Student: The site on this target, a plasmid stabilization protein, includes a strand aspartate flanked by a leucine and a tryptophan, with helices nearby. How does a nanobody fit against it?

The target sequence is MTIPCQVKFIDDELEKAFNSLSDEDPVKKAIIRAIQNIREDYQAGEYIPKNKIPKAYLKKYGINNVRVYDLPSAWRLMYTITGSSEIGIISVILDWMNHKDYEKLFGF

The starting nanobody is EVQLVESGGGQVETGGSLRLSCQASGSVDDIHFMAWFRQRPGKEREFVATIYRNTDLTTYGSSVKGRFTISRDNAKSTVYLQMNSLKPEDTAVYYCYARRILSSSWGQGTQVTVSS

Here is the predicted structure of the unmutated complex.
């Protein structure tokens, strides 16, 4: 069962950096496709077990759930789910990074 | 935290070149990417270029692609913006930006003025 949602970026700087990428950039193309898939189903990315969520996400920003969407060339797109079925589900893009940085951050 | 210090701004004539530097200090190992943004007179701050740590992936805004080159020296924790073929439209305050996990750091900005 697919559950649609809105997709937003966590802050203006991340959004501006994304929007300024060339339309020919492989990273931009990959993120666009990921956002389309997430918009159609917020569960498109894989759930990260709570004990693997970096403490900084929870402590500083109150982020208690993270999903990861695999991008080509070993990149990862991280997002969190907020809102509700009553007011609408929002997937918030937190960051994207290569797998080396991802493994360091999440302790894999 | 991360502190960013820009340098290299100044005046130059149309067609000229400048090289901006941004030195990062503090918790630099946590930086995912560094970037340059600029604020032209009467405009909102806009994206110029990005360089990612550990992959050398670089990206550029459409108005500067082909003329500007972002690079880095990891030993000095410094990012550069080589600006060639400058135009009056490039006149702006240029800001260095560092993206850390869930946070942003900005430099104070350096003025670039391109005269006709």
């Amino acid at each position: 069962m697919t559950i649609p949602c809105q997709v937003k970026f966590i802050d203006d700087e991340l959004e501006k950096a994304f929007n300024s990428l060339s339309d020919e950039d492989p990273v931009k193309k990959a993120i666009i496709r990921a956002i389309q898939n997430i918009r159609e189903d917020y569960q498109a990315g894989e759930y990260i077990p709570k004990n693997k969520i970096p403490k900084a996400y929870l402590k500083k920003y109150g982020i208690n759930n993270v999903r990861v969407y695999d991008l080509p060339s070993a990149w990862r797109l991280m997002y969190t789910i907020t809102g509700s079925s009553e007011i609408g589900i929002i997937s918030v893009i937190l960051d994207w990074m290569n797998h080396k940085d991802y493994e360091k951050l999440f302790g894999f | 935290e991360v502190q960013l210090v820009e340098s290299g701004g100044g005046q130059v004539e149309t067609g000229g070149s400048l090289r901006l530097s941004c030195q990062a200090s503090g918790s630099v190992d946590d930086i995912h990417f560094m970037a340059w943004f600029r604020q032209r007179p009467g405009k909102e701050r806009e994206f110029v270029a990005t360089i990612y740590r550990n992959t050398d992936l670089t990206t550029y805004g459409s108005s500067v692609k082909g003329r500007f080159t972002i690079s880095r020296d990891n030993a000095k924790s410094t990012v550069y913006l080589q600006m060639n073929s400058l135009k009056p439209e490039d006149t702006a305050v240029y800001y260095c930006y560092a993206r850390r996990i869930l946070s942003s750091s900005w430099g104070q900005g350096t003025q670039v003025t391109v005269s006709s």

Tutor: Its CDR loops and part of its framework meet the site. All structures and changes in binding here are predictions, not measurements. We number each chain sequentially, without an antibody scheme, and compare each design with the incumbent, the best so far.

Student: Binder Phe33 in CDR1 has no steady contact, and Asn54 in CDR2 grazes target Asp101. Do phenylalanine 33 to tryptophan and asparagine 54 to tyrosine leave predicted binding unchanged?

Tutor: No, it goes up, and this becomes the incumbent. Trp33 hydrogen-bonds to target Asp95, plausibly through the ring NH that phenylalanine lacks. Tyr54 lies against target Asp101 and Lys104, with a backbone hydrogen bond to Asp101. Either mutation could contribute.

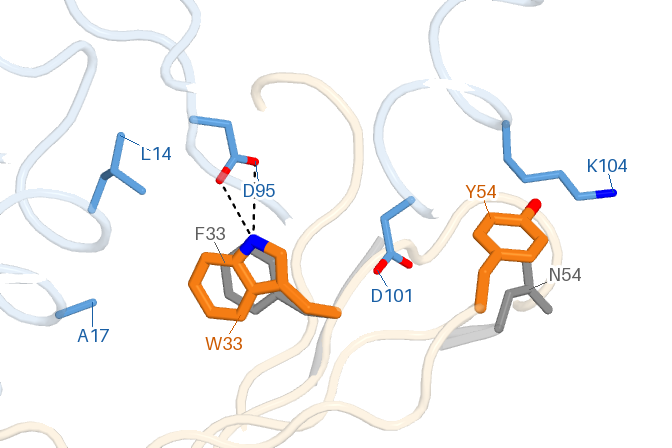
Phenylalanine 33 to tryptophan and asparagine 54 to tyrosine near target Asp95, Asp101 and Lys104, with the old binder overlaid on the new pose, old side chains gray, new ones orange and target residues blue. Here and below, any dashes link polar atoms that lie close in one sampled model; a bond that most other predictions lack is treated as absent in the text.

Student: Binder Arg53 in CDR2 skims target Asp101, and Tyr97 in CDR3 rests on target Glu13. Suppose arginine 53 to tyrosine and tyrosine 97 to leucine were present. Would the predicted binder be poorer?

Tutor: No, better, and both mutations carry forward. The new side chains touch the same partners, while binder Leu102 trades target Ile63 for Leu94. These contacts don't clearly explain the gain.

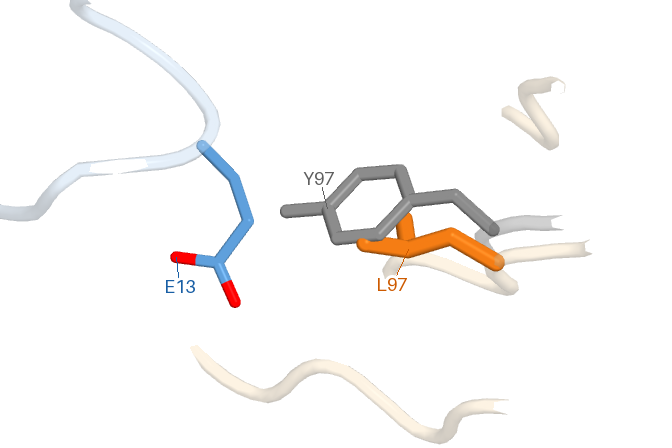
Tyrosine 97 to leucine beside target Glu13.

Student: Binder His32 in CDR1 hydrogen-bonds to target Asp95. Is histidine 32 to tryptophan enhancing, neutral or detrimental for predicted affinity?

Tutor: Strongly detrimental, so the incumbent stays. Trp32 leans on target Asp95 and Met97 without the hydrogen bond. The larger ring probably cannot aim its NH at the carboxylate.

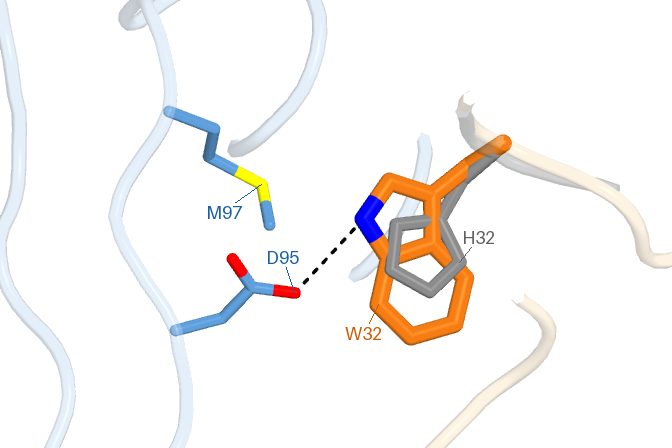
Histidine 32 to tryptophan beside target Asp95 and Met97.

Student: Binder Tyr53 grazes target Asp101, Leu57 in CDR2 touches target Asn98, and Ser103 in CDR3 brushes target Tyr61. Do tyrosine 53 to phenylalanine, leucine 57 to proline and serine 103 to glycine leave computed binding unchanged?

Tutor: No, it drops sharply, and we discard them. Phe53 and Pro57 have no steady partner, Gly103 still brushes Tyr61, and binder Tyr54 loses its backbone bond to Asp101. Proline may distort CDR2, though no mutation is isolated.

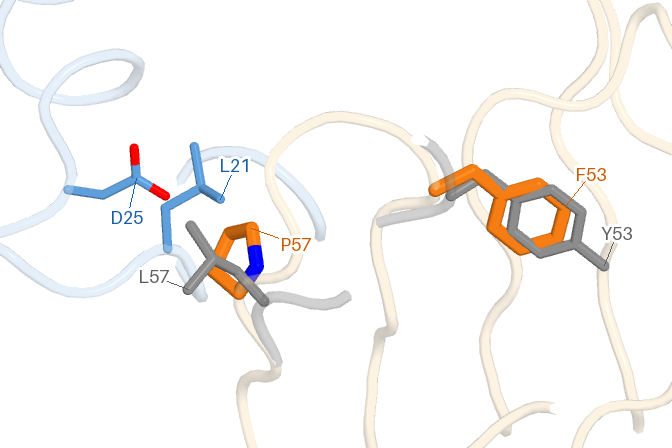
Leucine 57 to proline and tyrosine 53 to phenylalanine, with target Leu21 and Asp25 and the old binder overlaid on the new pose.

Student: Binder Tyr53 has only that glancing contact, while Leu102 in CDR3 nestles among target Ile10, Tyr57, Tyr61 and Leu94. With tyrosine 53 to tryptophan and leucine 102 to valine, would we expect a poorer binder?

Tutor: Yes, much poorer, so neither is kept. Trp53 still only skims target Asp101. Val102 touches target Tyr61, Ile63 and Leu94 but misses Ile10 and Tyr57. Its shorter reach may matter, as may the bulkier Trp53.

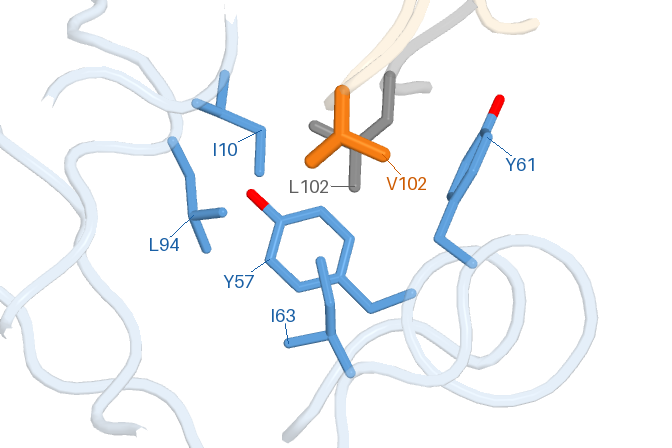
Leucine 102 to valine among target Ile10, Tyr57, Tyr61, Ile63 and Leu94.

Student: Binder Trp33 rests against target Asp95 and hydrogen-bonds to it. How would you classify the predicted effect of tryptophan 33 to tyrosine?

Tutor: Detrimental, and Trp33 stays. Tyr33 keeps the packing but loses the bond. Its hydroxyl can donate hydrogen bonds, but apparently sits in the wrong place.

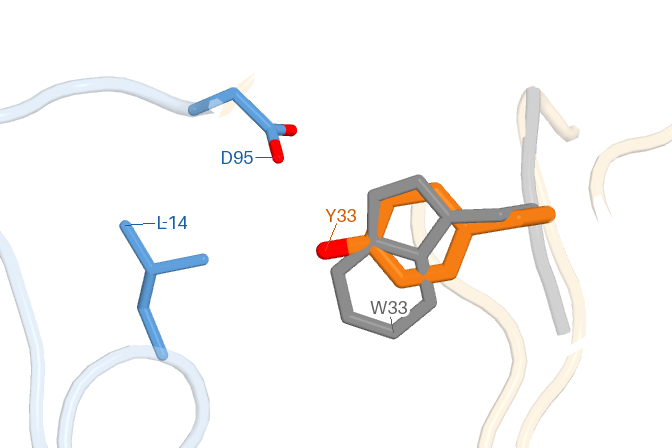
Tryptophan 33 to tyrosine near target Leu14 and Asp95.

Student: Binder Thr55 in CDR2 touches target Lys100 and hydrogen-bonds to Asp101. In CDR3, Arg99 forms a salt bridge with target Asp11, and Leu102 occupies its hydrophobic patch. Do threonine 55 to asparagine, arginine 99 to serine and leucine 102 to isoleucine leave predicted binding unchanged?

Tutor: No, it falls steeply, and the incumbent holds. No reliable pose emerges, so the new contacts are unknown. Serine cannot form that salt bridge, but any of the mutations could be responsible.

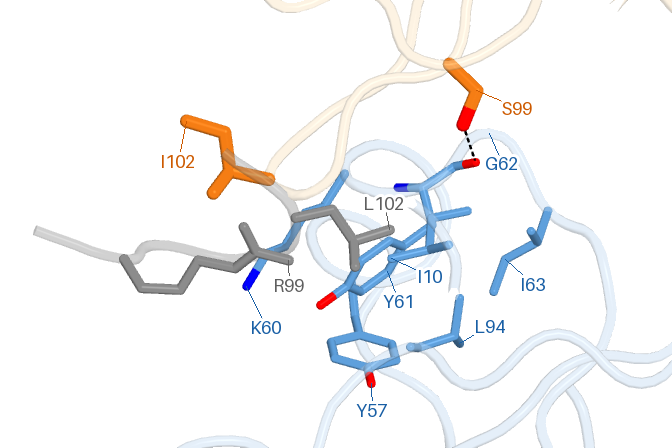
Leucine 102 to isoleucine and arginine 99 to serine, with target Ile10, Tyr57, Tyr61 and Leu94.

Student: Binder Leu57 touches target Asn98, and Leu97 touches target Glu13. Suppose we have leucine 57 to phenylalanine and leucine 97 to isoleucine. Is the modelled binder poorer?

Tutor: Yes, far poorer, and both are dropped. Phe57 meets target Trp75 instead, Ile97 has no steady contact, and binder Thr55 loses its backbone bond and packing with target Asp101. The aromatic contact may come at the cost of displacing CDR2.

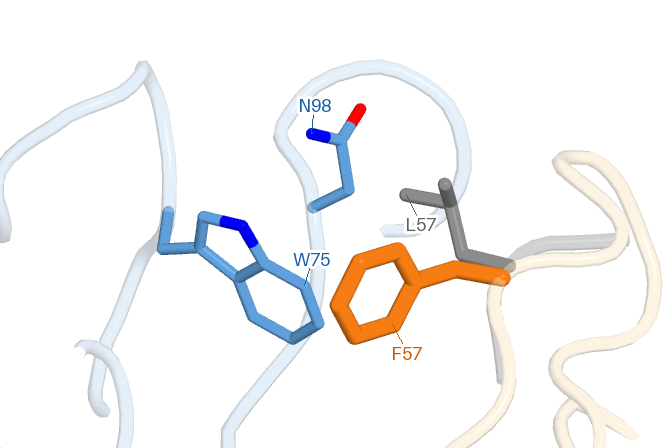
Leucine 57 to phenylalanine near target Trp75 and Asn98.

Student: Binder Trp33 hydrogen-bonds to target Asp95, and Thr55 to target Asp101. How do you classify tryptophan 33 to glutamate with threonine 55 to aspartate?

Tutor: Strongly detrimental in the prediction, so we keep neither. The pose is too uncertain to read. Each mutation puts a negative charge where an aspartate was the partner, making repulsion a reasonable guess.

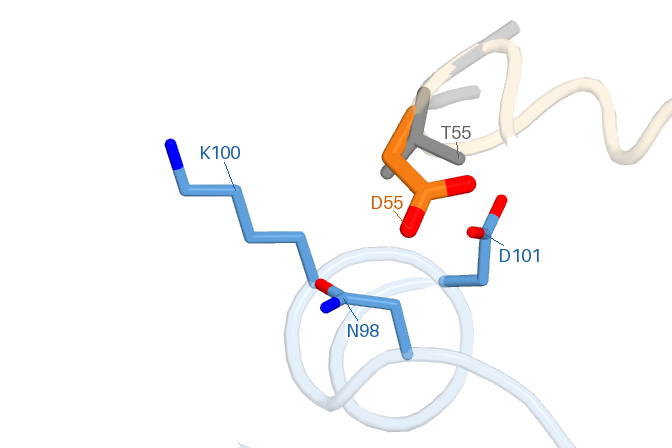
Threonine 55 to aspartate, overlaid on the earlier design's pose, near target Asn98, Lys100 and Asp101.

Student: Binder Tyr52 in CDR2 contacts target Trp75, Met97 and Asp101 and hydrogen-bonds to the Trp96 backbone. Binder Ser103 brushes target Tyr61. Do tyrosine 52 to glutamine and serine 103 to lysine leave expected binding unchanged?

Tutor: No, it goes far down, and the incumbent remains. Gln52 retains only Trp75, Lys103 sits near the like-charged target Lys60, and binder Thr55 loosens its hold on Asp101. Lost ring packing and repulsion could both contribute.

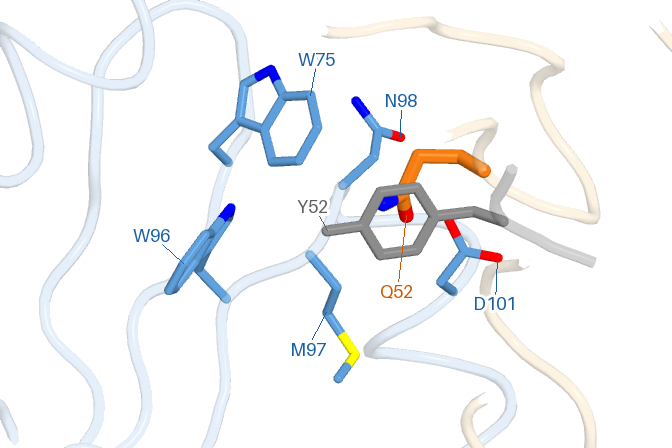
Tyrosine 52 to glutamine near target Trp75, Trp96, Met97 and Asp101.

Student: Binder Trp33 still bonds to target Asp95. Would tryptophan 33 to phenylalanine, on its own, make a poorer predicted binder?

Tutor: Yes, a much poorer one, so tryptophan stays. Phe33 hardly reaches Asp95. Together with the tyrosine result, this suggests that tryptophan's size and well-placed donor both count, and that it helped in the first design.

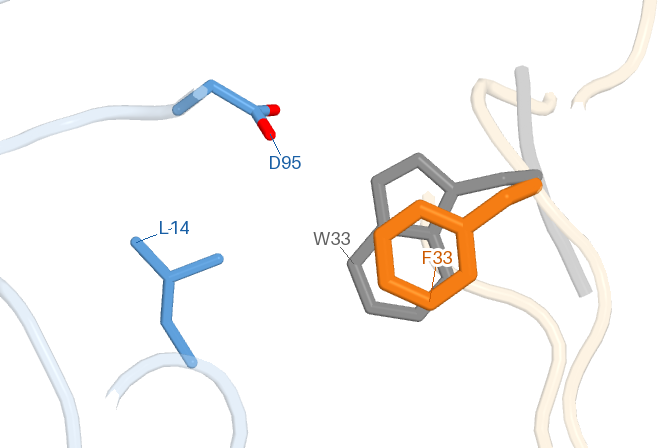
Tryptophan 33 to phenylalanine near target Leu14 and Asp95.

Student: Binder Ile101 in CDR3 touches target Pro54, Ala56, Tyr57 and Leu105, with a backbone hydrogen bond to Tyr61. How does isoleucine 101 to leucine classify for computed affinity?

Tutor: Enhancing, and it gives a new incumbent. Leu101 keeps Pro54, Tyr57 and Leu105, while binder Ser103 now hydrogen-bonds to Tyr61 through backbone and side chain. Moving the branch away from the backbone may let the loop settle more comfortably.

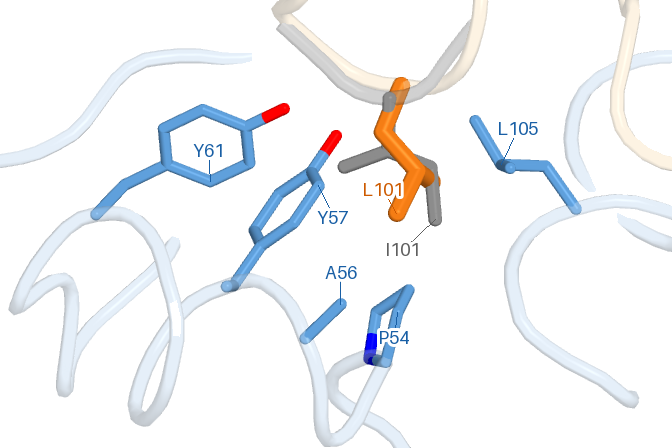
Isoleucine 101 to leucine among target Pro54, Ala56, Tyr57, Tyr61 and Leu105.

Student: Binder Leu102 now touches target Tyr57, Tyr61 and Leu94, with a backbone bond to Tyr61. Does leucine 102 to phenylalanine leave predicted binding unchanged?

Tutor: No, it declines steeply, and leucine stays. Phe102 reaches target Ile10 and Ile63 and keeps both tyrosines, but loses Leu94. Its backbone bond to Tyr61 disappears, as does that of binder Ser103. The rigid ring may push the loop out of position.

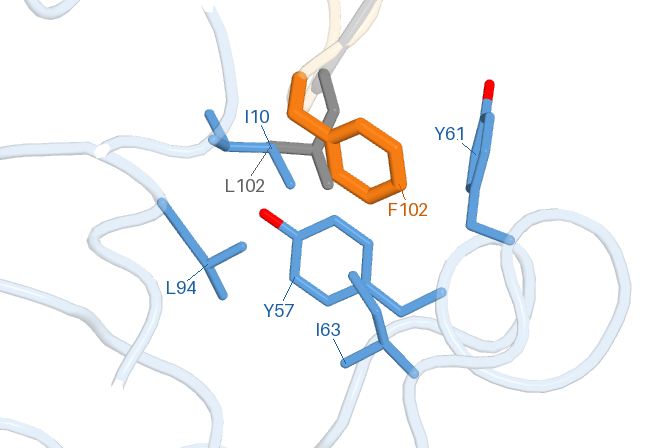
Leucine 102 to phenylalanine among target Ile10, Tyr57, Tyr61, Ile63 and Leu94.

Student: Binder His32 bonds to target Asp95 and touches Leu105, while binder Leu101 contacts target Pro54, Tyr57 and Leu105. Suppose histidine 32 to glutamine and leucine 101 to isoleucine were present. Is a poorer binder expected?

Tutor: Yes, and neither carries forward. Gln32 keeps only Leu105. Ile101 swaps Pro54 for Ala56 and bonds to target Tyr61 through its backbone, while binder Ser103 loses a bond there. Undoing the earlier gain probably contributes, so glutamine's share is unclear.

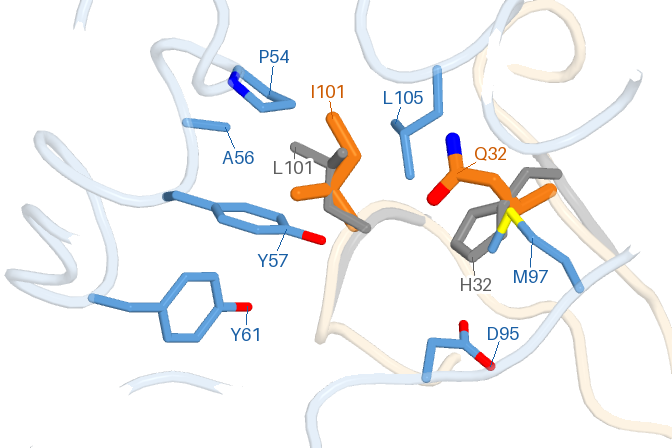
Leucine 101 to isoleucine and histidine 32 to glutamine near target Tyr57, Tyr61, Asp95 and Leu105.

Student: Binder Tyr54 lies along target Lys100, Asp101 and Lys104, and Leu102 against target Tyr57, Tyr61 and Leu94. Classify tyrosine 54 to valine with leucine 102 to arginine.

Tutor: About neutral in the prediction, so the incumbent stands. Val54 keeps the same partners and the backbone bond to Asp101, suggesting the ring is dispensable. Arg102 merely grazes Tyr61. The contacts don't explain why losing that packing is tolerated, though one mutation could offset the other.

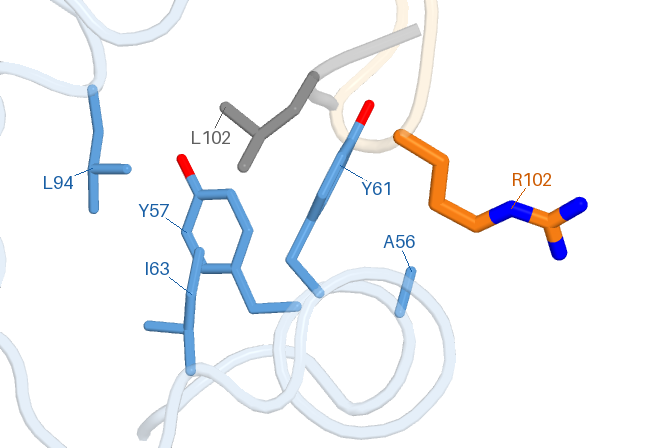
Leucine 102 to arginine near target Tyr57, Tyr61, Ile63 and Leu94.

Student: Binder Thr55 bonds to target Asp101, Leu57 touches target Asn98, and Ser104 in CDR3 skims target Glu13. Do threonine 55 to serine, leucine 57 to aspartate and serine 104 to lysine leave modelled binding unchanged?

Tutor: No, it rises, and this takes over as incumbent. Binder Lys104 forms salt bridges with target Asp11 and Glu13. Ser55 preserves the Asp101 bonds and touches Asn98, while Asp57 meets target Trp75 but sits near the like-charged Asp101. The salt bridges are a plausible cause, though not isolated.

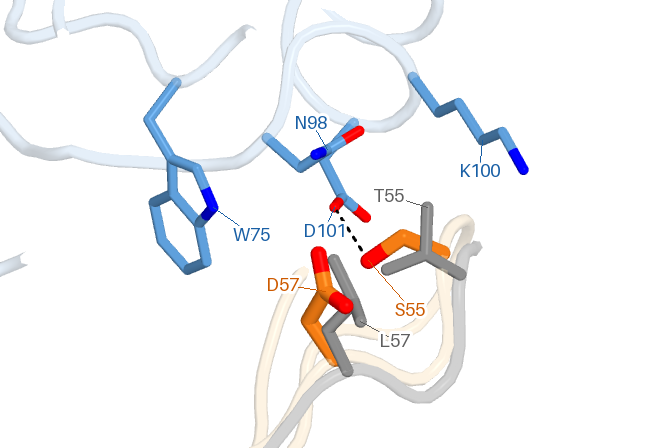
Threonine 55 to serine and leucine 57 to aspartate near target Trp75, Asn98, Lys100 and Asp101.

Student: Binder Ser55 touches target Asn98 and Lys100 and bonds to Asp101 through backbone and side chain. Would serine 55 to asparagine make a poorer predicted binder?

Tutor: Yes, far poorer, so serine remains. Asn55 keeps the backbone bond, but its side chain bonds to Asn98 instead. A short hydroxyl side chain, as in serine or threonine, seems better placed for Asp101.

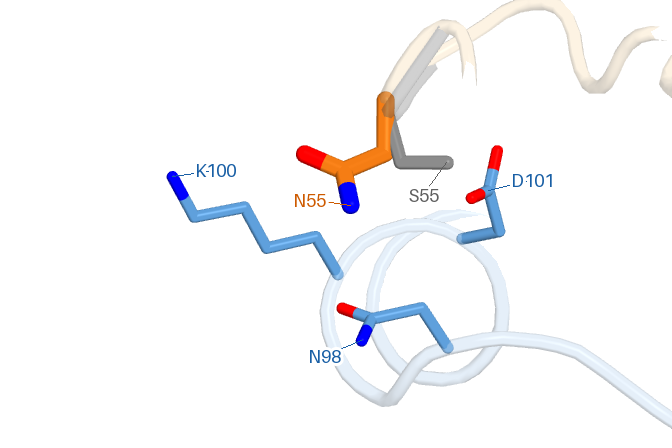
Serine 55 to asparagine near target Asn98, Lys100 and Asp101.

Student: Binder Trp33 bonds to target Asp95, Leu101 contacts target Pro54, Tyr57 and Leu105, and Ser103 bonds to target Tyr61. Classify tryptophan 33 to phenylalanine, leucine 101 to phenylalanine and serine 103 to glycine together.

Tutor: Detrimental to predicted affinity, and none is kept. Phe101 adds target Ala56, but Phe33 scarcely meets Asp95 and Gly103 keeps only its backbone bond. Since Phe33 hurts on its own, the other mutations are hard to judge.

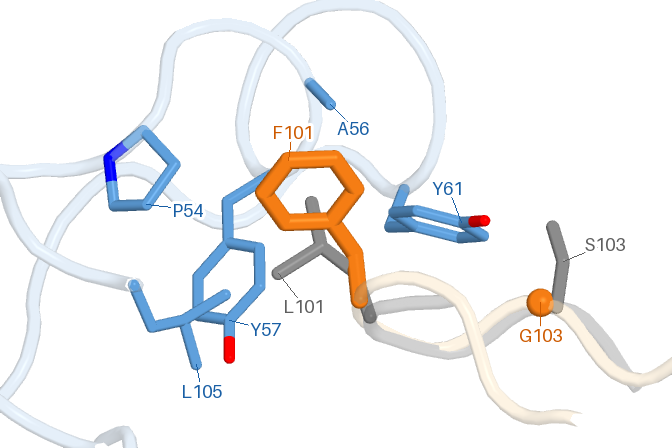
Leucine 101 to phenylalanine and serine 103 to glycine near target Pro54, Ala56, Tyr57, Tyr61 and Leu105.

Student: Which design is best overall?

Tutor: The incumbent carrying Trp33, Tyr53, Tyr54, Ser55, Asp57, Leu97, Leu101 and Lys104. It is predicted to bind far better than the start, with a confidently modelled interface.

Its sequence is EVQLVESGGGQVETGGSLRLSCQASGSVDDIHWMAWFRQRPGKEREFVATIYYYSDDTTYGSSVKGRFTISRDNAKSTVYLQMNSLKPEDTAVYYCLARRLLSKSWGQGTQVTVSS

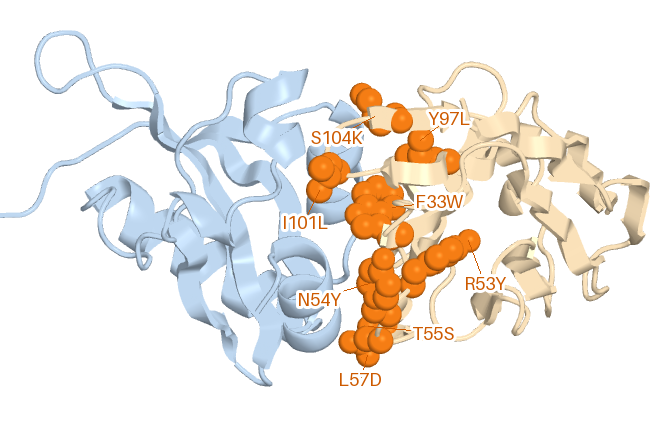
The final complex, with the target pale blue, the binder pale orange and side chains that differ from the start as orange spheres.

Student: What does this target want from a binder?

Tutor: The predictions favor well-aimed hydrogen-bond donors for its aspartates: binder His32 and Trp33 for Asp95, and a small hydroxyl side chain at binder position 55 for Asp101. Binder Tyr52 lies across target Trp75 and Met97, while position 54 appears to accept valine as well as tyrosine.

In CDR3, they favor leucines at 101 and 102 against the hydrophobic patch around target Tyr57, with Ser103 bonding to target Tyr61. Positive charges from binder Arg99 and Lys104 suit target Asp11, Glu13 and Asp95. The framework adds salt bridges, from binder Glu44 to target Lys16 and binder Lys65 to target Asp25.

They disfavor tryptophan at binder position 32, smaller rings at 33, asparagine at 55 and phenylalanine at 102. Acids at 33 and 55, proline at 57 and lysine at 103 also look risky, although those appear only alongside other mutations.